Q: The target is the host cell division inhibitor Icd-like protein from Enterobacterales, possibly just one domain: MSNITTAPQRFTFLFLAVVRANPQAHPHREQITAISEREARSLLAGRFVLVFAGRLPVLGEIHA

The starting binder is a nanobody, numbered sequentially: QVQLVESGGGLVQAEGSLRLSCLVSGDALSFAFMGWYRQAPGKQREFVARILGDSNIAYADSVRGRFTISKDNSKKTLYLQMGSLQPEDTAVYYCRLFDLGDYWGQGTQVTVSS

The predicted pose of the binder on its target:
């Protein structure tokens, strides 16, 4: 039950995205779980141009 | 309810200029993607220009160098400055806002005569 060595709080990041290879592509949404926006972007930015659209904490990581 | 209302269309001679505006009303979550599309009679709607975030801009090749997209988030308004207009630019121009919803305006007619 003690998690003093657990990873930091993670968030589900939501981005609005356009495929990088096609600047005229329709926008869509991308979602990824990470500890920071920087990490989330590093996982997706190779494929997409991204705009941050929000984050929510991952609720299941801290159960009561 | 989010609504987009385009204005500024009309009849203009070739080589002329127009500025289109798109006012966003209602409770839009953000202005993360805003863009302009157009549809000429008998053709599919085509991409013209978009802003992703505040500064990532793209244009269709057919309008690059002649059209300029911009926005003012405080006024909830997207703009398209159209210069060096040609008859092939004749179309209904649509504004689009994409955030968690996907919203389109009713369109404004642009007609370019020789």
């Amino acid at each position: 039950m003690s998690n003093i060595t657990t990873a930091p709080q993670r968030f589900t990041f939501l981005f609005l995205a356009v495929v990088r290879a096609n600047p005229q592509a329709h926008p869509h949404r991308e979602q990824i779980t990470a500890i920071s926006e920087r990490e989330a972007r590093s996982l997706l930015a190779g494929r997409f141009v991204l705009v941050f659209a929000g984050r929510l904490p991952v609720l299941g990581e801290i159960h009561a | 309810q989010v609504q987009l209302v385009e204005s500024g269309g009309g009849l203009v001679q070739a080589e002329g200029s127009l500025r289109l505006s798109c006012l966003v009303s209602g409770d839009a979550l953000s202005f993360a993607f805003m863009g302009w599309y157009r549809q000429a009679p008998g053709k599919q709607r085509e991409f013209v220009a978009r802003i992703l975030g505040d500064s990532n801009i793209a244009y269709a090749d057919s309008v690059r160098g002649r059209f300029t997209i911009s926005k003012d988030n405080s006024k909830k308004t997207l703009y398209l400055q159209m210069g060096s207009l040609q008859p092939e630019d004749t179309a209904v121009y649509y504004c689009r806002l994409f955030d968690l919803g996907d919203y389109w305006g009713q369109g404004t007619q642009v007609t370019v005569s020789s």

How does it sit?

A: All structures and outcomes here are computed estimates, not measurements. CDR1 and CDR2 cover the target's strand residues Leu16, Val18, Val49 and Val51. CDR2 and the framework meet its Pro23–Gln24 loop, while CDR3 lies along its His26–Arg29 stretch. This design is the first baseline.

Q: Ala58 in CDR2 rests on target Pro23, and Arg96 in CDR3 hydrogen-bonds to target His26 and lies against Pro27. Does Ala58→Pro + Arg96→Ser outperform the baseline at binding?

A: No, it is predicted to underperform, with no reliable pose. Serine probably cannot reach His26, and proline may distort the backbone; either could be responsible.

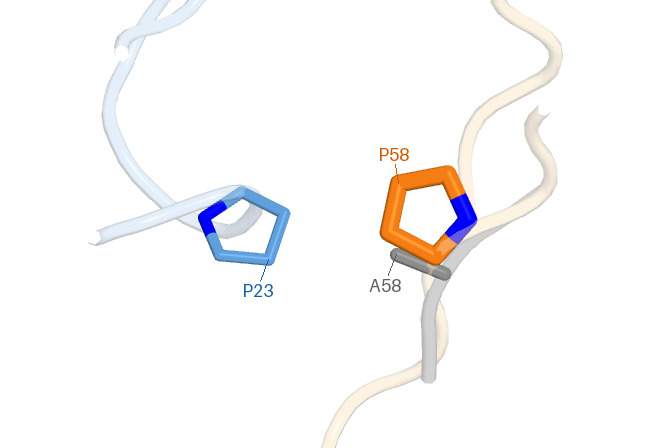
Ala58→Pro beside target Pro23, with the old side chain gray, the new one orange and target residues blue. Here and below, any dashes link polar atoms that lie close in one sampled model; only those that persist from model to model count as bonds in the text.

Q: Tyr59 in CDR2 grazes target Gln24, and Arg96 bonds to target His26. Assess whether Tyr59→Arg + Arg96→Lys is likely to gain or lose affinity.

A: Likely to lose a great deal, and the model cannot place it confidently. Lysine keeps the charge but lacks arginine's flat guanidinium group, so charge alone may not suffice.

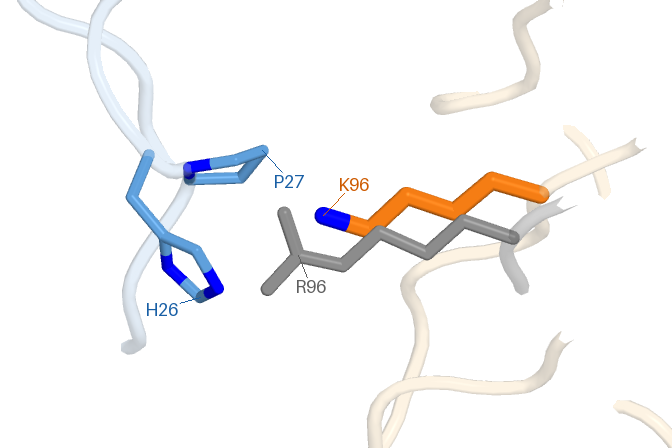
Arg96→Lys with target His26 and Pro27.

Q: Arg50 in CDR2 hydrogen-bonds to the backbone of target Pro23, which Ala58 also touches. Arg50→Tyr + Ala58→Val: good idea or bad idea for binding?

A: Bad idea; predicted binding drops, and the pose is uncertain. Tyrosine may miss the backbone bond, or branched valine may crowd the loop.

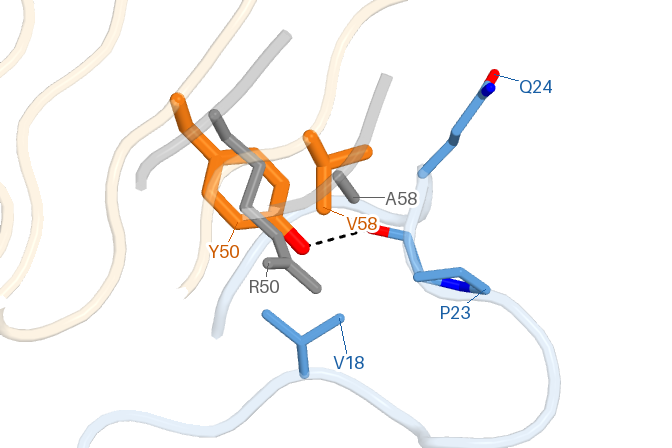
Arg50→Tyr + Ala58→Val near target Val18, Pro23 and Gln24.

Q: Phe31 in CDR1 has no stable contact, and Gly101 in CDR3 brushes target Arg29. Does Phe31→Gln + Gly101→Asn outperform the baseline?

A: Yes, it is predicted to, and it becomes the baseline. Gln31 just reaches target Val51, and Asn101 still only brushes Arg29. The binder's Ala32 loses its packing on Val51, and its Asp99 loses a backbone hydrogen bond to Arg29. These contacts do not explain the gain.

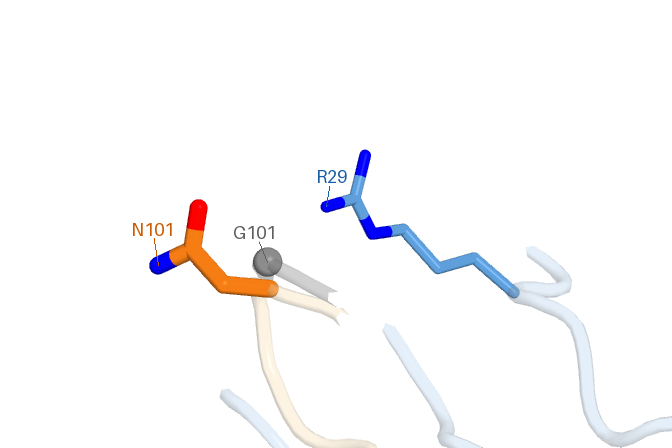
Gly101→Asn beside target Arg29.

Q: Arg50 now only skims target Val18 and Pro23, while Leu52 in CDR2 sits on target Val18, Val49 and Val51. Is Arg50→Leu + Leu52→Tyr likely to gain or lose affinity?

A: Likely to lose heavily, with no dependable pose. Leucine's side chain cannot hydrogen-bond to the loop, and tyrosine brings a hydroxyl to a nonpolar patch. Either might hurt.

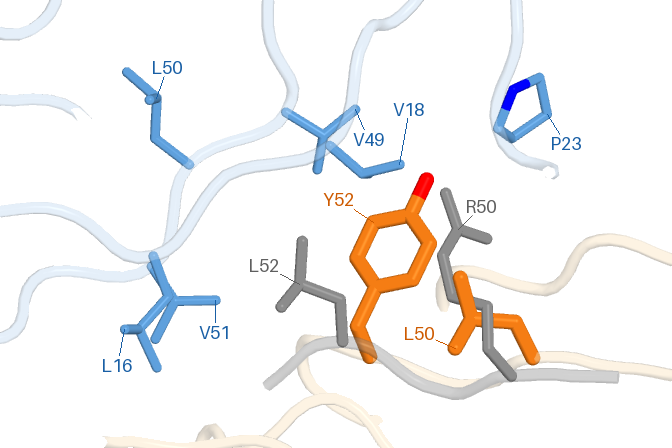
Arg50→Leu + Leu52→Tyr with target Leu16, Val18, Pro23, Val49, Leu50 and Val51.

Q: Phe33 in CDR1 touches target Val18 and Pro27. Phe98 in CDR3 nestles against target Leu16, Pro27, His28 and Arg29. Is Phe33→Trp + Phe98→Arg a good idea?

A: Bad idea; predicted binding falls steeply, and no clear pose emerges. Arginine would put a positive charge beside target Leu16 and Arg29, and tryptophan may be too large.

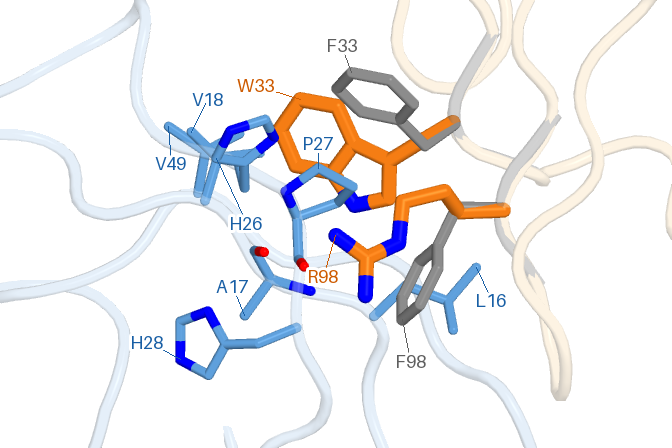
Phe33→Trp + Phe98→Arg laid onto the earlier pose, with target Leu16, Ala17, Val18, His26, Pro27, His28 and Val49.

Q: Phe98 occupies that same site, and Leu100 in CDR3 makes a backbone hydrogen bond to target Arg29. Does Phe98→Ile + Leu100→Trp outperform the baseline?

A: No, it is predicted to underperform badly and cannot be placed reliably. Isoleucine is hydrophobic but lacks a flat ring, which may matter here. Tryptophan's bulk could also interfere.

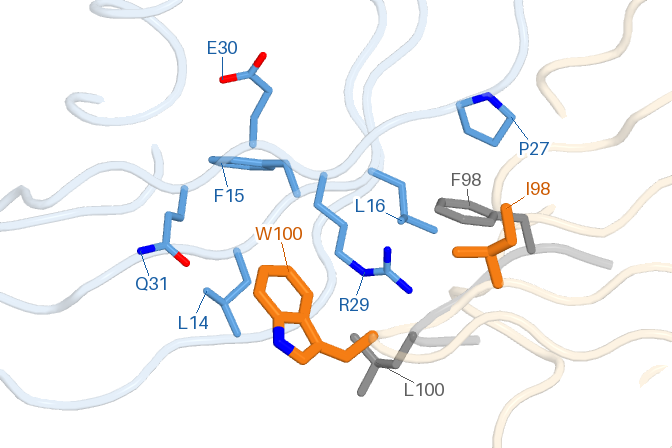
Phe98→Ile + Leu100→Trp with target Leu14, Phe15, Leu16, Pro27, Arg29, Glu30 and Gln31.

Q: Ala32 in CDR1 lightly touches target Leu16, and Asn56 in CDR2 leans on target Val49. Assess the affinity of Ala32→Val + Asn56→Met.

A: Likely to lose a lot. Val32 meets target Leu16, Val51 and Ala53, and Met56 keeps Val49, but the binder shifts. Its Leu52 trades Val49 for Leu16, its Phe33 leaves Val18, and its framework Phe47 leaves Gln24. The added bulk seems to gain local packing at the expense of the overall fit.

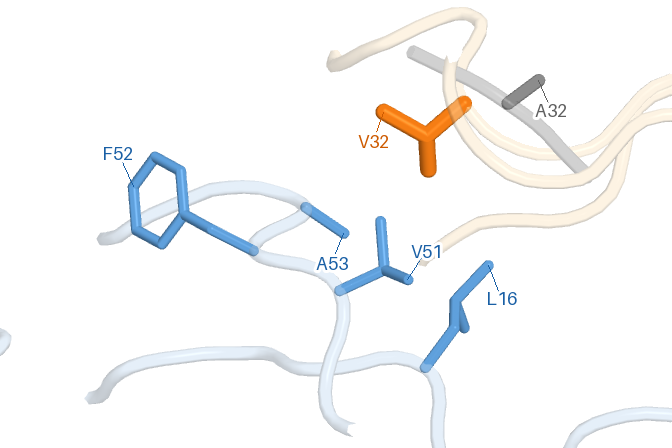
Ala32→Val with the target's Leu16, Val51, Phe52 and Ala53.

Q: Ala28 in CDR1 makes no lasting contact, and Asp99 in CDR3 grazes target Leu16 and Arg29. Ala28→Thr + Asp99→Asn: good idea or bad?

A: Good idea; predicted affinity rises, making this the baseline. Thr28 stays clear of the target, Asn99 restores the backbone bond to Arg29, and the binder's Gln31 settles on target Val51. A neutral amide may sit more easily near Leu16 than a charge does, though neither substitution appears alone.

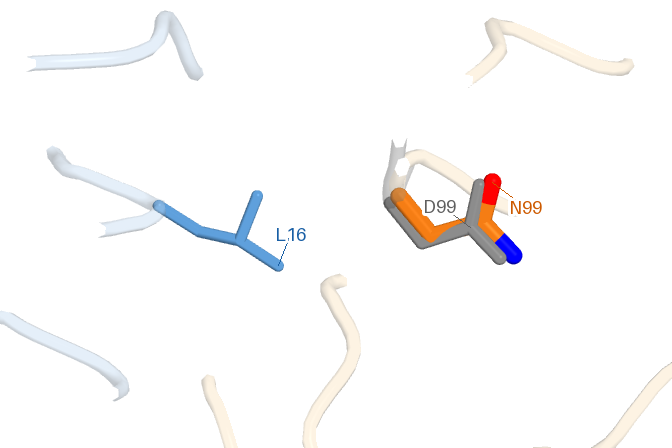
Asp99→Asn beside target Leu16.

Q: Gln31 now rests on target Val51, and Tyr59 skims target Gln24. Does Gln31→Leu + Tyr59→Gly outperform the baseline?

A: No, it is predicted to underperform. Neither new residue holds a contact, and Asn99 loses its bond to target Arg29. Like the original phenylalanine, hydrophobic Leu31 fails to engage the target, and glycine may loosen CDR2.

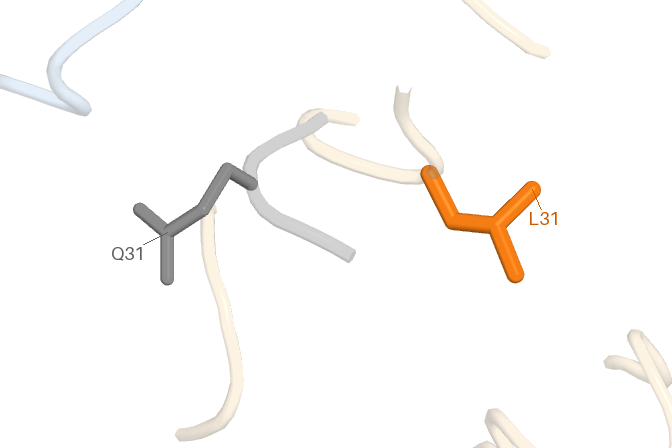
Gln31→Leu, with the old binder laid onto the new pose and no target residue close enough to draw.

Q: Arg50 again bonds to the backbone of target Pro23, and Phe98 lies between target Leu16 and the Pro27–Arg29 stretch. Is Arg50→Tyr + Phe98→Gln likely to gain or lose affinity?

A: Likely to lose substantially, with no trustworthy pose. Polar glutamine is probably a poor substitute for the ring, and the bond to Pro23 may be lost too.

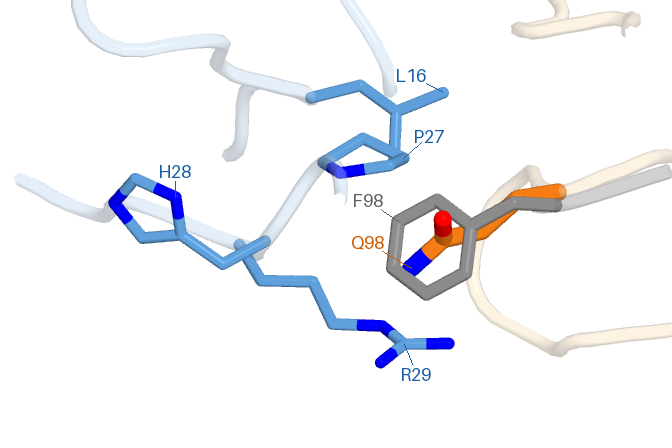
Phe98→Gln with target Leu16, Pro27, His28 and Arg29.

Q: Phe33 contacts target Val18 and Pro27, and Leu100's backbone bonds to target Arg29. Phe33→Tyr + Leu100→Val: good idea or bad?

A: Neither, really. Predicted binding holds steady, and the baseline stays. Tyr33 keeps the same packing and Val100 the same bond, plausibly because the ring is preserved and a backbone bond needs no particular side chain.

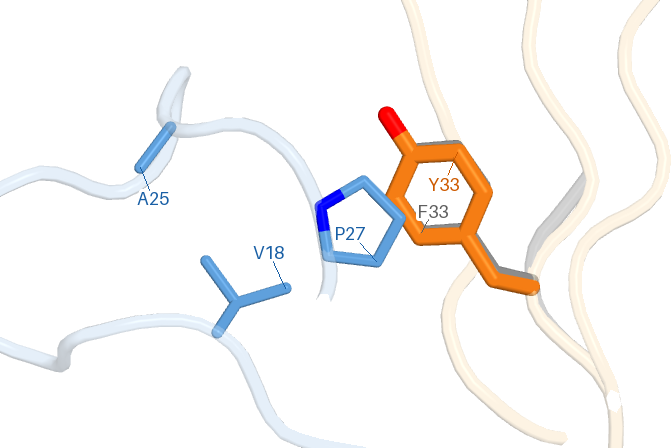
Phe33→Tyr with target Val18, Ala25 and Pro27.

Q: Ala58 sits on target Pro23, and Asn99 has its backbone bond to target Arg29. Does Ala58→Ser + Asn99→Phe outperform the baseline?

A: No, it is predicted to do far worse. Ser58 still touches Pro23, while Phe99 gives up the bond and lies on target Leu16 and Ala53. The ring may pull CDR3 out of register, though serine could share the blame.

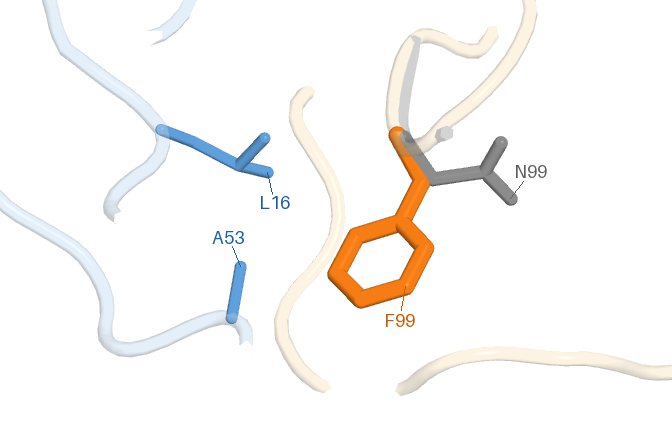
Asn99→Phe with target Leu16 and Ala53.

Q: Met34 in CDR1 has no regular contact, and Leu52 covers target Val18, Val49 and Val51. Assess the affinity of Met34→Val + Leu52→Phe.

A: Likely to gain, so it becomes the baseline. Phe52 keeps those partners and adds target Leu16, Ala17 and Leu50, although the binder's Gln31 leaves Val51 and its Asn56 leaves Val49. A broad nonpolar ring probably suits this strand surface. Val34 stays out of contact but could help indirectly.

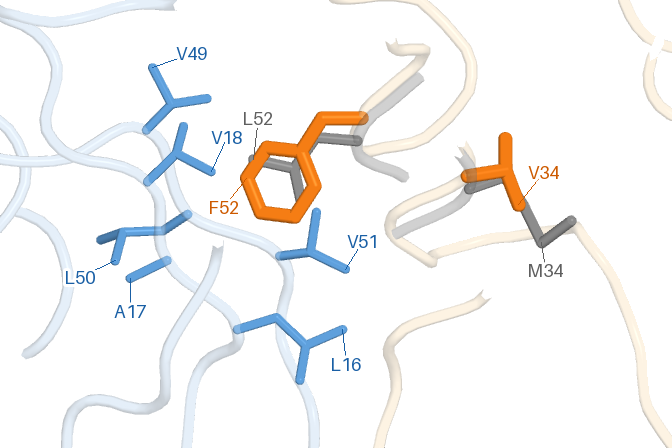
Met34→Val + Leu52→Phe with target Leu16, Ala17, Val18, Val49, Leu50 and Val51.

Q: Arg96 still engages target His26 and Pro27, and Asn101 brushes target Arg29. Arg96→Thr + Asn101→Thr: good idea or bad?

A: Bad idea; predicted binding drops sharply, and the pose is unresolved. As with serine and lysine at 96, the likely cost is losing arginine's combination of reach and hydrogen-bond geometry.

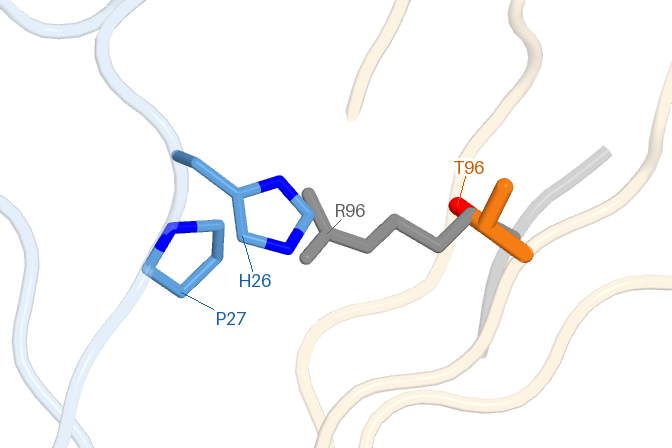
Arg96→Thr with target His26 and Pro27.

Q: Asn56 now only grazes target Val49, and Phe98 remains against target Leu16, Pro27, His28 and Arg29. Does Asn56→Tyr + Phe98→Leu outperform the baseline?

A: No, it is predicted to fall far short, without a convincing pose. Leucine, like isoleucine, suggests that hydrophobicity alone is not enough at 98, though Tyr56 may also crowd the interface.

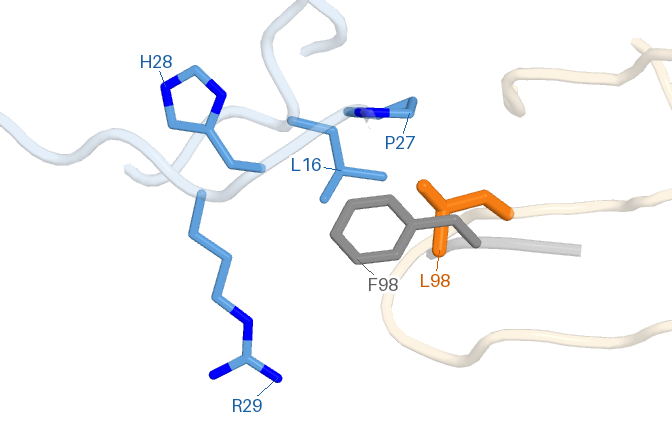
Phe98→Leu with target Leu16, Pro27, His28 and Arg29.

Q: Which design is best overall?

A: The candidate carrying Ala28→Thr + Phe31→Gln + Met34→Val + Leu52→Phe + Asp99→Asn + Gly101→Asn. It is predicted to bind far better than the start, with moderate confidence in its interface.

Its sequence is: QVQLVESGGGLVQAEGSLRLSCLVSGDTLSQAFVGWYRQAPGKQREFVARIFGDSNIAYADSVRGRFTISKDNSKKTLYLQMGSLQPEDTAVYYCRLFNLNDYWGQGTQVTVSS

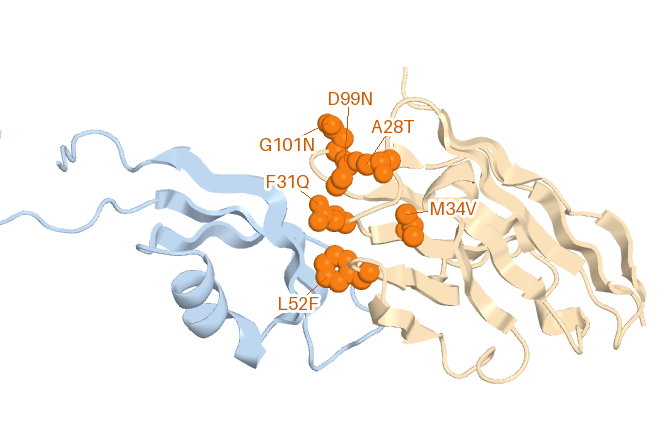
The whole final complex, with the target pale blue, the binder pale orange and side chains that differ from the start as orange spheres.

Q: What does this target want from a binder?

A: The predictions favor aromatic rings on its nonpolar surface: Phe52 across the strands around target Val18 and Val51, Phe98 between target Leu16 and Pro27–Arg29, and phenylalanine or tyrosine at 33. At the target's loop, they favor Arg50 bonding to the Pro23 backbone and Arg96 to His26, with framework Tyr37 and Phe47 against His26 and Gln24. The backbone of binder residue 100 bonds to target Arg29 with either leucine or valine there.

They also lean toward amides at binder positions 31, 99 and 101, and alanine at 58. They argue against replacing Arg50, Arg96 or Phe98, and against extra bulk at 32, 56 or 99, where added packing may cost the wider fit. Every candidate pairs two substitutions, so each single-position preference remains an inference.